Tuning a minibinder against an HD-GYP domain

The target is an HD-GYP domain-containing protein from Betaproteobacteria.

Target sequence: MDGKGYPRGLTREQMSVPARMMGIADIFEALTARDRPYKKAKTLSESLFILGKMKNDNHIDPDVFDLFIREKIYLDYAKQFLEPEQLDEVDESKIPGYAP

Starting minibinder sequence: RRVYRLGPGDVSVDDDGDVRASPNPRPSVVVVVDGDRARYYVKLRDGTVRSGDMTPDDADDLVELLRRRPPTSPRFHLLPLLLAR

Computed backbone of the complex, before any changes:
């Protein structure tokens, strides 16, 4: 293995389960992170809205996305790592691409 | 038998599958690959340890993905939460 990039690119069927899960983890951390001390971080609901848009654009494995919302994994993460001012009320019915 | 220890936490797994972890909040993941089987062990921030089976191929991917993340990164914590469901 010596080449950069892949000859055929990876498809969803070719990604392992850990890789699919890490994809959503990286995206959500990036959405919720404070880039700079003077820059406003996104709220929980704003971050979930954007995540849902990305799921609709096929950037996120739909089964992992559904799990992330249905099991409230986003909330467990938010309580541990987001600042209090980021923790707003979430209406899951407003999240794009999610159907309970 | 191969054992991978990822992150600064204190988790050990013996041959009987007994898990030992300190209560500190440091994240830790241990992956054990033994022949055609693999298991992961995840210490959550509250000190509890969750575990599960996976294929050796998935275990190798998990190890590589976690090695690319610093243990202080919040996303290092999200993957264990997804695994623990």
């Amino acid at each position: 293995m010596d080449g950069k990039g892949y000859p055929r690119g990876l498809t969803r069927e070719q990604m392992s389960v850990p890789a699919r899960m890490m994809g959503i983890a990286d995206i959500f951390e990036a959405l919720t992170a404070r880039d700079r001390p003077y820059k406003k971080a996104k709220t929980l609901s704003e971050s979930l809205f954007i995540l849902g848009k990305m799921k609709n654009d096929n950037h996120i494995d739909p089964d992992v996305f559904d799990l992330f919302i249905r099991e409230k994994i986003y909330l467990d993460y938010a309580k541990q790592f987001l600042e209090p001012e980021q923790l707003d009320e979430v209406d899951e019915s407003k999240i794009p691409g999610y159907a309970p | 038998r191969r054992v991978y220890r990822l992150g600064p936490g204190d988790v050990s797994v013996d041959d009987d599958g007994d898990v030992r972890a300190s209560p500190n909040p440091r994240p830790s993941v241990v992956v054990v690959v033994d022949g055609d089987r693999a298991r992961y062990y995840v210490k959550l921030r509250d000190g509890t340890v969750r575990s599960g089976d996976m294929t050796p191929d998935d275990a190798d991917d998990l190890v590589e993905l976690l090695r690319r993340r610093p243990p202080t990164s919040p996303r290092f914590h999200l993957l264990p939460l997804l695994l623990a469901r």

Nothing here was measured in an experiment: all structures and effects on binding are computational predictions.

1. What does R75Q, a mutation in the binder's second helix, do to the starting design? It is predicted to strengthen binding greatly and becomes the running best. The starting design cannot be placed reliably on the target, whereas Q75 rests against target M22 and hydrogen bonds to target D26. Glutamine probably fits a space that the longer arginine does not, while still offering the aspartate a hydrogen bond donor.

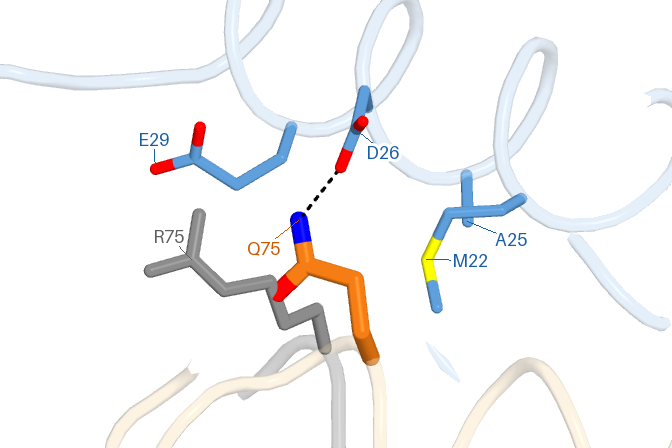
R75Q near target M22, A25, D26 and E29, with the old side chain gray, the new one orange and target residues blue. In every panel, a dashed line is a polar contact in that particular model; the text follows the consensus of the predictions, so the two can differ.

2. How does the same exchange fare at the binder's tail, as R85Q? The modelled interaction gets stronger, and the mutation is kept. R85 lies against target L67; Q85 retains that contact and adds target E71 and I73. Binder L82 also gains target V64 and F68, although binder L66 loosens from target M22. A shorter, neutral side chain may let this end settle against the largely hydrophobic patch.

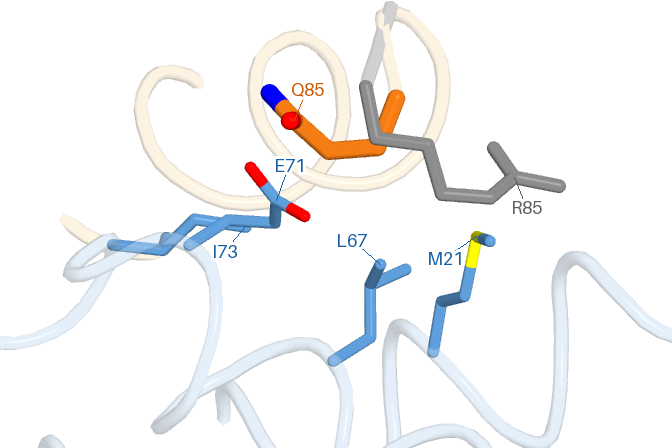
R85Q beside target M21, L67, E71 and I73.

3. What follows from L6A, in the first strand? The design ranks worse, so leucine stays. Neither side chain makes a lasting contact with the target, leaving the result unexplained by the interface. Trimming the leucine may weaken the binder's own core.

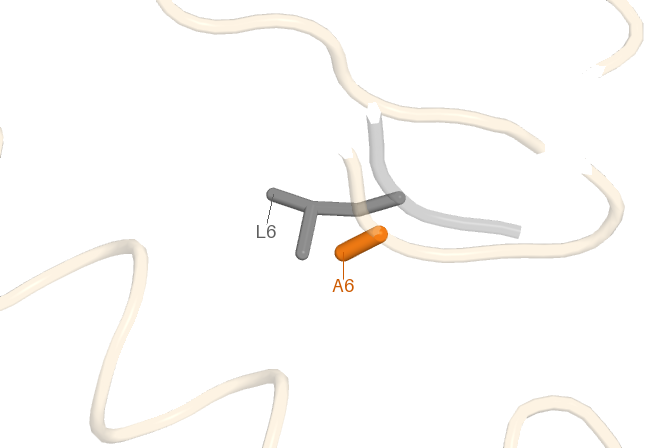
L6A, with no target residue near enough to show.

4. How does the first helix respond to L66R/R68Y? The pair is predicted to weaken binding sharply and is dropped. In the running best, L66 only grazes target M22 and R68 does not engage the target; the variant has no dependable placement. A charge near the methionine could be costly, but the two effects cannot be separated.

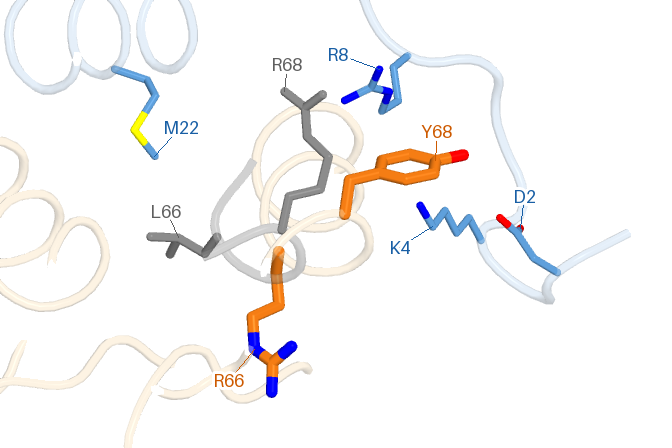
L66R/R68Y overlaid on the earlier design's pose, near target D2, K4, R8 and M22.

5. What about R67E/L82M, one mutation in each helix? The ranking is essentially unchanged, and neither is adopted. Position 67 stays clear of the target with either charge. L82 sits among target M21, V64, F68 and I73, while M82 keeps M21 and I73 and trades the others for target I24. Binder R45 gains a hydrogen bond to target Q80 and binder Q75 loses some packing, so gains and losses may cancel.

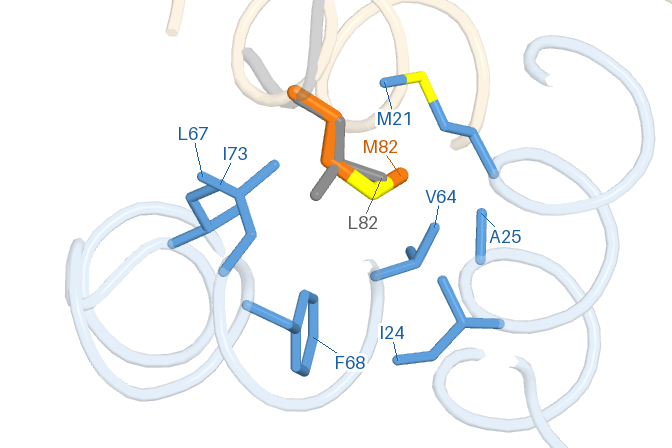
L82M, from R67E/L82M, among target M21, I24, V64, F68 and I73.

6. What happens when two helical leucines change in L65M/L83F? The design ranks far worse, and both leucines remain. L65 normally nestles against target P18, A19 and M22, and L83 against target M21, but the variant's position on the target is uncertain. Both replacements are hydrophobic, which suggests that shape matters at one or both sites.

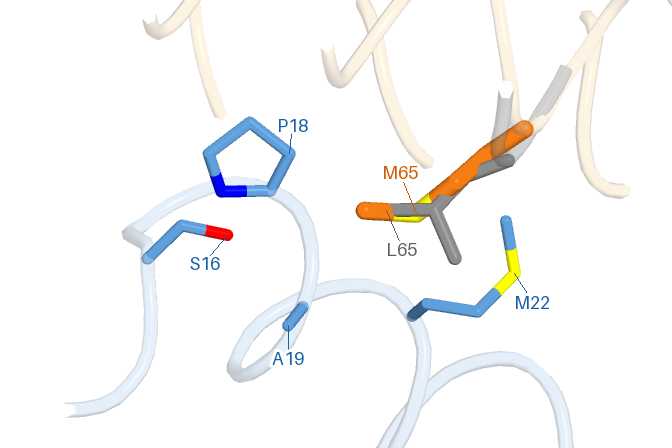
L65M, from L65M/L83F, near target S16, P18, A19 and M22.

7. What does L82M do alone? Predicted binding holds about level, and the running best keeps L82. Methionine again meets target M21, I24 and I73 as binder Q75 gives up some packing. This hydrophobic hollow seems to accept either side chain, and the resemblance to step 5 implies that R67E matters little.

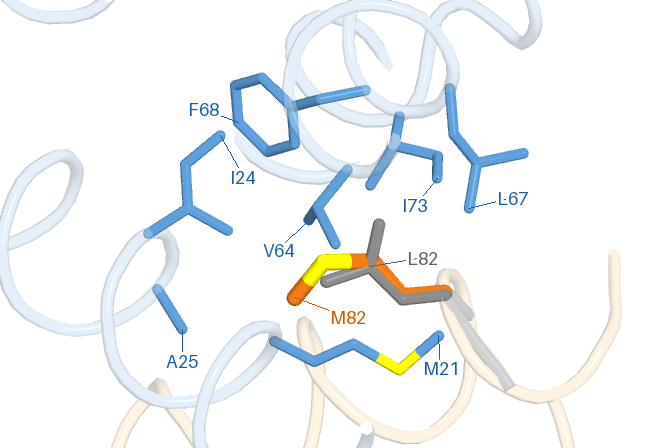
L82M among target M21, I24, V64, L67, F68 and I73.

8. How does an aromatic ring fare in the first helix, with L65F? The modelled interaction gets much weaker, and the mutation is discarded. F65 keeps target M22 but leaves target P18 and A19, reaching target D26 instead, while binder L82 loses target F68. The ring is probably too bulky for leucine's seat, and a carboxylate is a poor substitute for nonpolar neighbours.

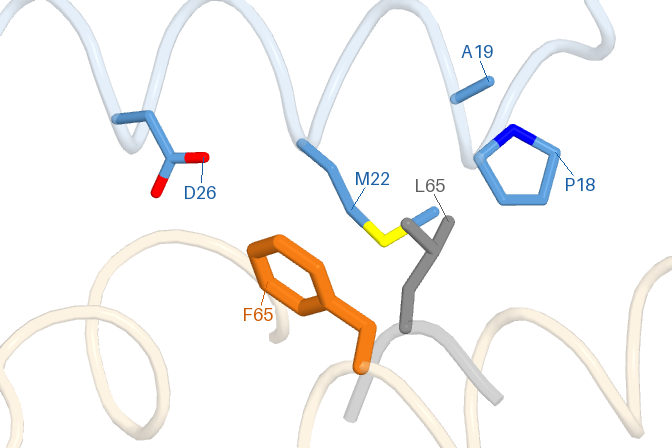
L65F beside target P18, A19, M22 and D26.

9. What comes of adding a methyl group to the sixth strand with G52A? The variant is predicted to bind more weakly, so glycine stays. Neither residue holds a contact with the target, yet binder Q75 slips from target A25 and E29, and binder L82 from target V64. The methyl may disturb the fold enough to shift the second helix.

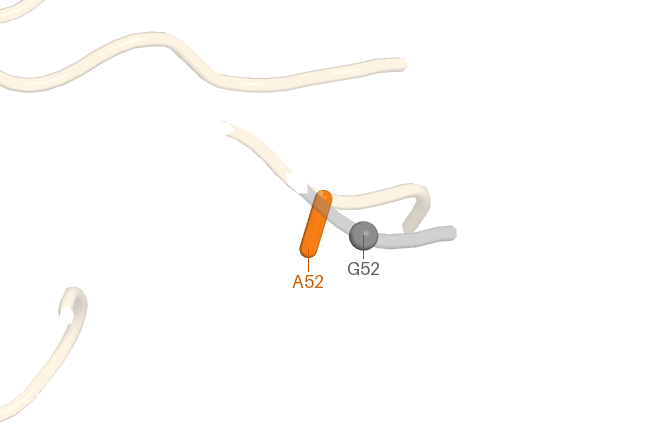
G52A, with no target residue in the immediate neighbourhood.

10. What is the effect of R69A, in the loop between the helices? It is predicted to weaken binding greatly and is set aside. R69 lies along target M22 and forms a salt bridge with target D26, while alanine reaches neither. A new hydrogen bond from binder H77 to target D76 apparently cannot compensate. The site seems to need a long side chain with a polar tip.

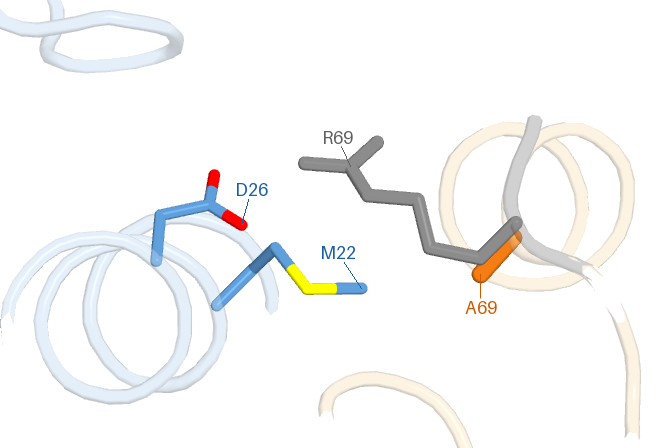
R69A next to target M22 and D26.

11. Where does R45D/L66I, changing a loop and the first helix, leave the design? It ranks far worse and goes no further. R45 forms a salt bridge with target D76 and leans on target Q80; D45 merely brushes Q80 and brings a negative charge toward D76. I66, like leucine, only skims target M22. The lost salt bridge is a plausible cause, though neither mutation is tested alone.

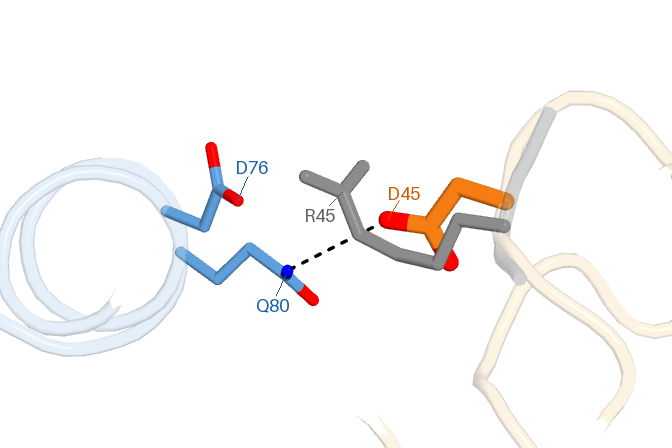
R45D, from R45D/L66I, near target D76 and Q80.

12. How do the two helices take R68E/Q75N? The modelled interaction gets much weaker, and the running best stands. Position 68 remains out of contact. N75 keeps the hydrogen bond to target D26 and still meets target A25 and E29, but no longer lies snugly against target M22 and D26. Binder P74 also loses target E29, and binder H77 its hydrogen bond to target Q80. Asparagine may be too short here, although this pair alone cannot establish that.

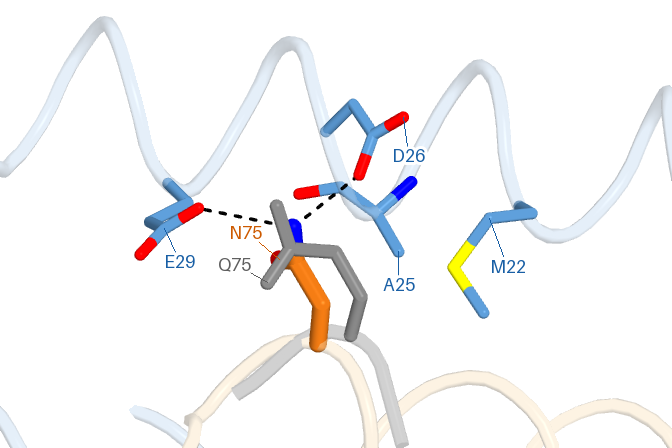
Q75N, from R68E/Q75N, beside target M22, A25, D26 and E29.

13. What does the helical trio D58N/L66Y/L82T bring? Predicted binding weakens sharply, and none is retained. Beforehand, D58 touches target P18, L66 grazes target M22 and L82 fills the hollow around target M21; afterwards, no trustworthy arrangement emerges. Small, polar threonine could suit that hollow poorly, but any of the mutations may contribute.

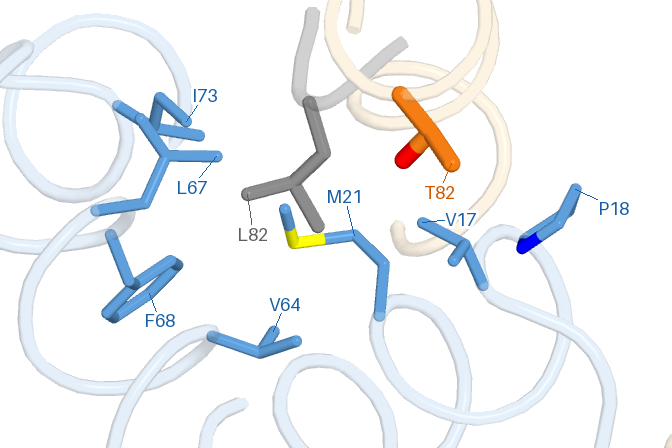
L82T, from D58N/L66Y/L82T, near target M21, V64, L67, F68 and I73.

14. What does R68E do by itself? It ranks about level with the running best and is not taken up. Neither arginine nor glutamate engages the target consistently from this first-helix position. That points to Q75N as the main cause of the loss in step 12, and suggests that glutamine's extra methylene matters.

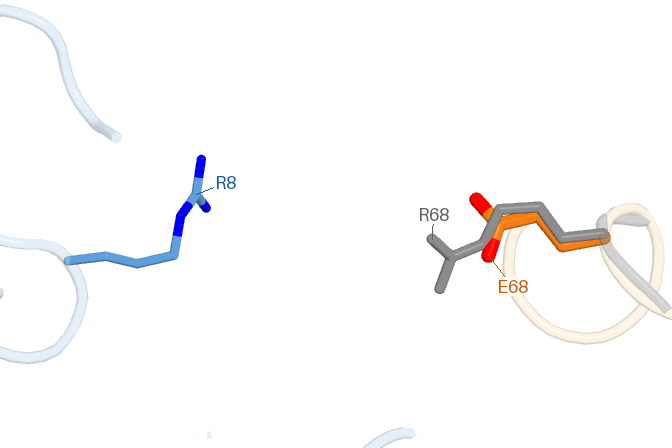
R68E with target R8 nearby.

15. What happens with L65Q/R68Y/L82Q, spread over both helices? The design is predicted to bind far more weakly and is abandoned. Its placement becomes unreliable, so new contacts cannot be read. R68 has no regular partner to lose, but L65 covers target P18, A19 and M22, and L82 occupies the hydrophobic hollow. Burying polar amides at those sites is probably costly, though no single mutation can be blamed.

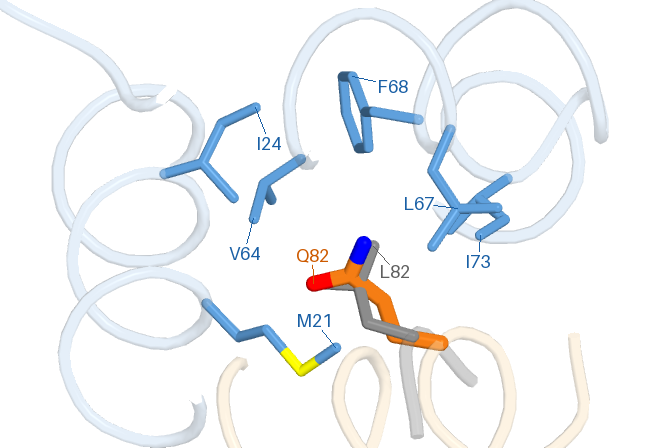
L82Q, from L65Q/R68Y/L82Q, overlaid on the earlier design's pose near target M21, V64, F68 and I73.

16. How does R69P/L81E, in the connecting loop and second helix, turn out? It ranks far worse and is left behind. R69 pairs with target D26 and L81 rests on target I73 and D76, but the variant cannot be positioned with confidence. Proline cannot donate a hydrogen bond to D26, and glutamate would bring like charge near D76. Either could account for the loss.

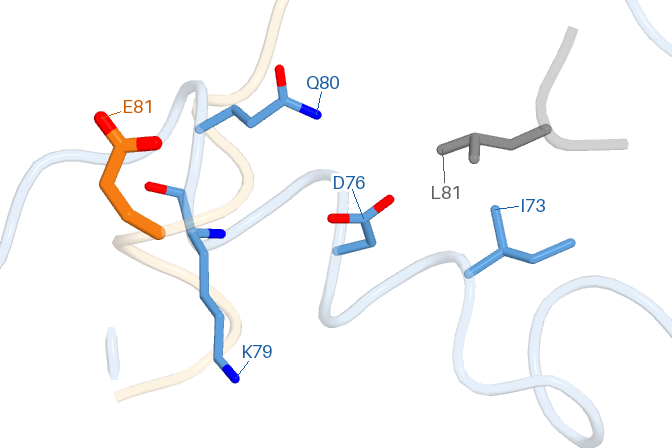
L81E, from R69P/L81E, overlaid on the earlier design's pose near target I73, D76, K79 and Q80.

17. What about R69Y/L82M, in the same loop and helix? The pair is predicted to strengthen binding, and both join the running best. Y69 keeps the contact with target M22 and replaces the salt bridge to target D26 with a hydrogen bond. M82 meets target M21 and I73, binder L79 gains target P18, and binder L78 loses target F68. Since L82M alone changes little, tyrosine is the likelier source of the gain, perhaps because its ring covers the methionine while its hydroxyl serves the aspartate.

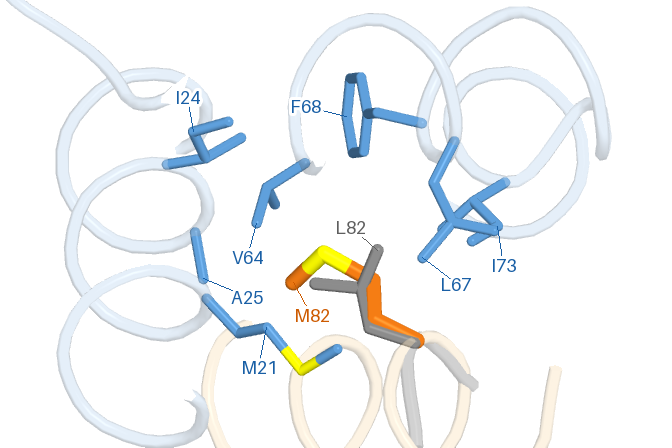
L82M, from R69Y/L82M, among target M21, I24, L67, F68 and I73.

18. What results from S28G/V33I/E64R, in the fourth strand and first helix? The modelled interaction gets stronger, and all three are carried forward. None of these positions has a persistent target contact before or after. The contacts therefore offer no explanation, and no one mutation can take the credit.

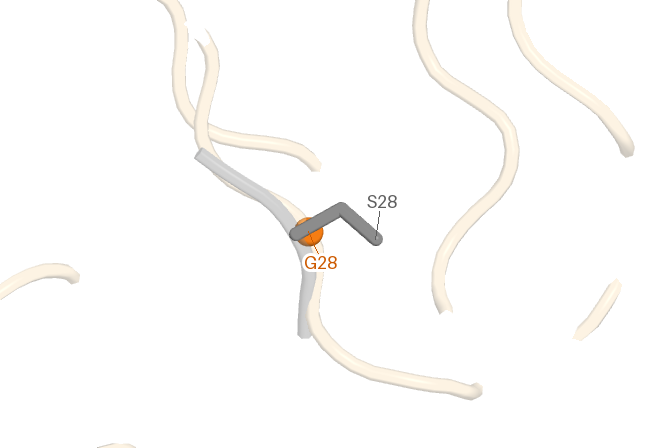
S28G, from S28G/V33I/E64R, with no target residue within the view.

19. How does V29I, also in the fourth strand, compare? It ranks worse, so valine is retained. Neither side chain engages the target, but binder L79 loses its contact with target P18. The extra bulk may nudge the second helix from within the fold.

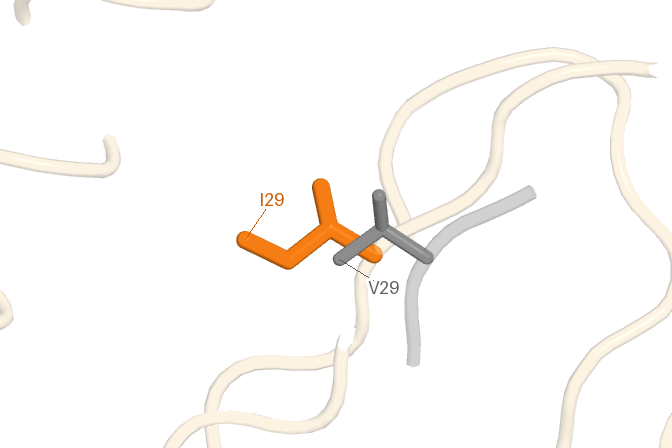
V29I, with no target residue close enough to appear.

The best design overall comes from step 18 and carries S28G/V33I/E64R/R69Y/Q75 in place of R75, along with L82M/R85Q. It ranks far better than the start, and its interface is predicted with confidence.

Final sequence: RRVYRLGPGDVSVDDDGDVRASPNPRPGVVVVIDGDRARYYVKLRDGTVRSGDMTPDDADDLVRLLRRYPPTSPQFHLLPLMLAQ

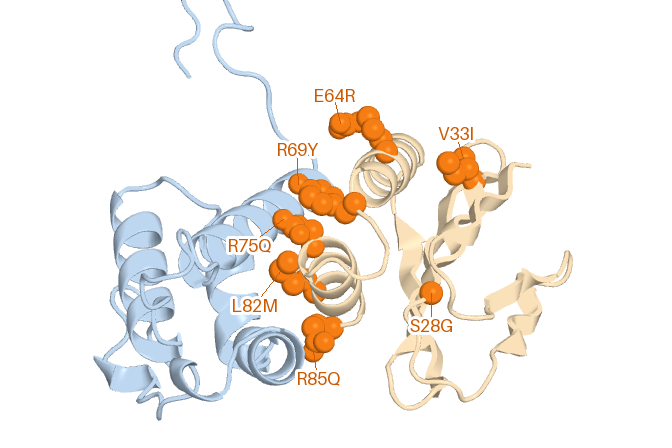
The final complex, with the target pale blue, the binder pale orange and side chains that differ from the start as orange spheres.

The predictions favor a binder that covers the target's hydrophobic surface with aliphatic side chains. Binder L62, L65 and L79 gather around target P18, with L65 and L79 also reaching target M22, while binder L78 meets target A25 and Y77. Binder L81, M82 and L83 cover the patch around target M21 and I73. Leucine is preferred to phenylalanine at binder position 65, and position 82 accepts leucine or methionine.

Around target M22 and D26, the models favor side chains that both pack and donate a hydrogen bond: glutamine at binder position 75, and tyrosine or arginine at 69. At the edges, binder R45 supplies a positive charge for target D76, binder H77 hydrogen bonds to target D76 and Q80, binder D61 does so to target S16, and neutral binder Q85 lies against target L67, E71 and I73.

The predictions argue against arginine or asparagine at binder position 75 and alanine at 69. Less certainly, because those mutations come in groups, they discourage polar residues at 65 and 82 and acidic ones facing target D76. Binder strand positions 6, 29 and 52 also call for care, since small changes there weaken predicted binding without touching the target.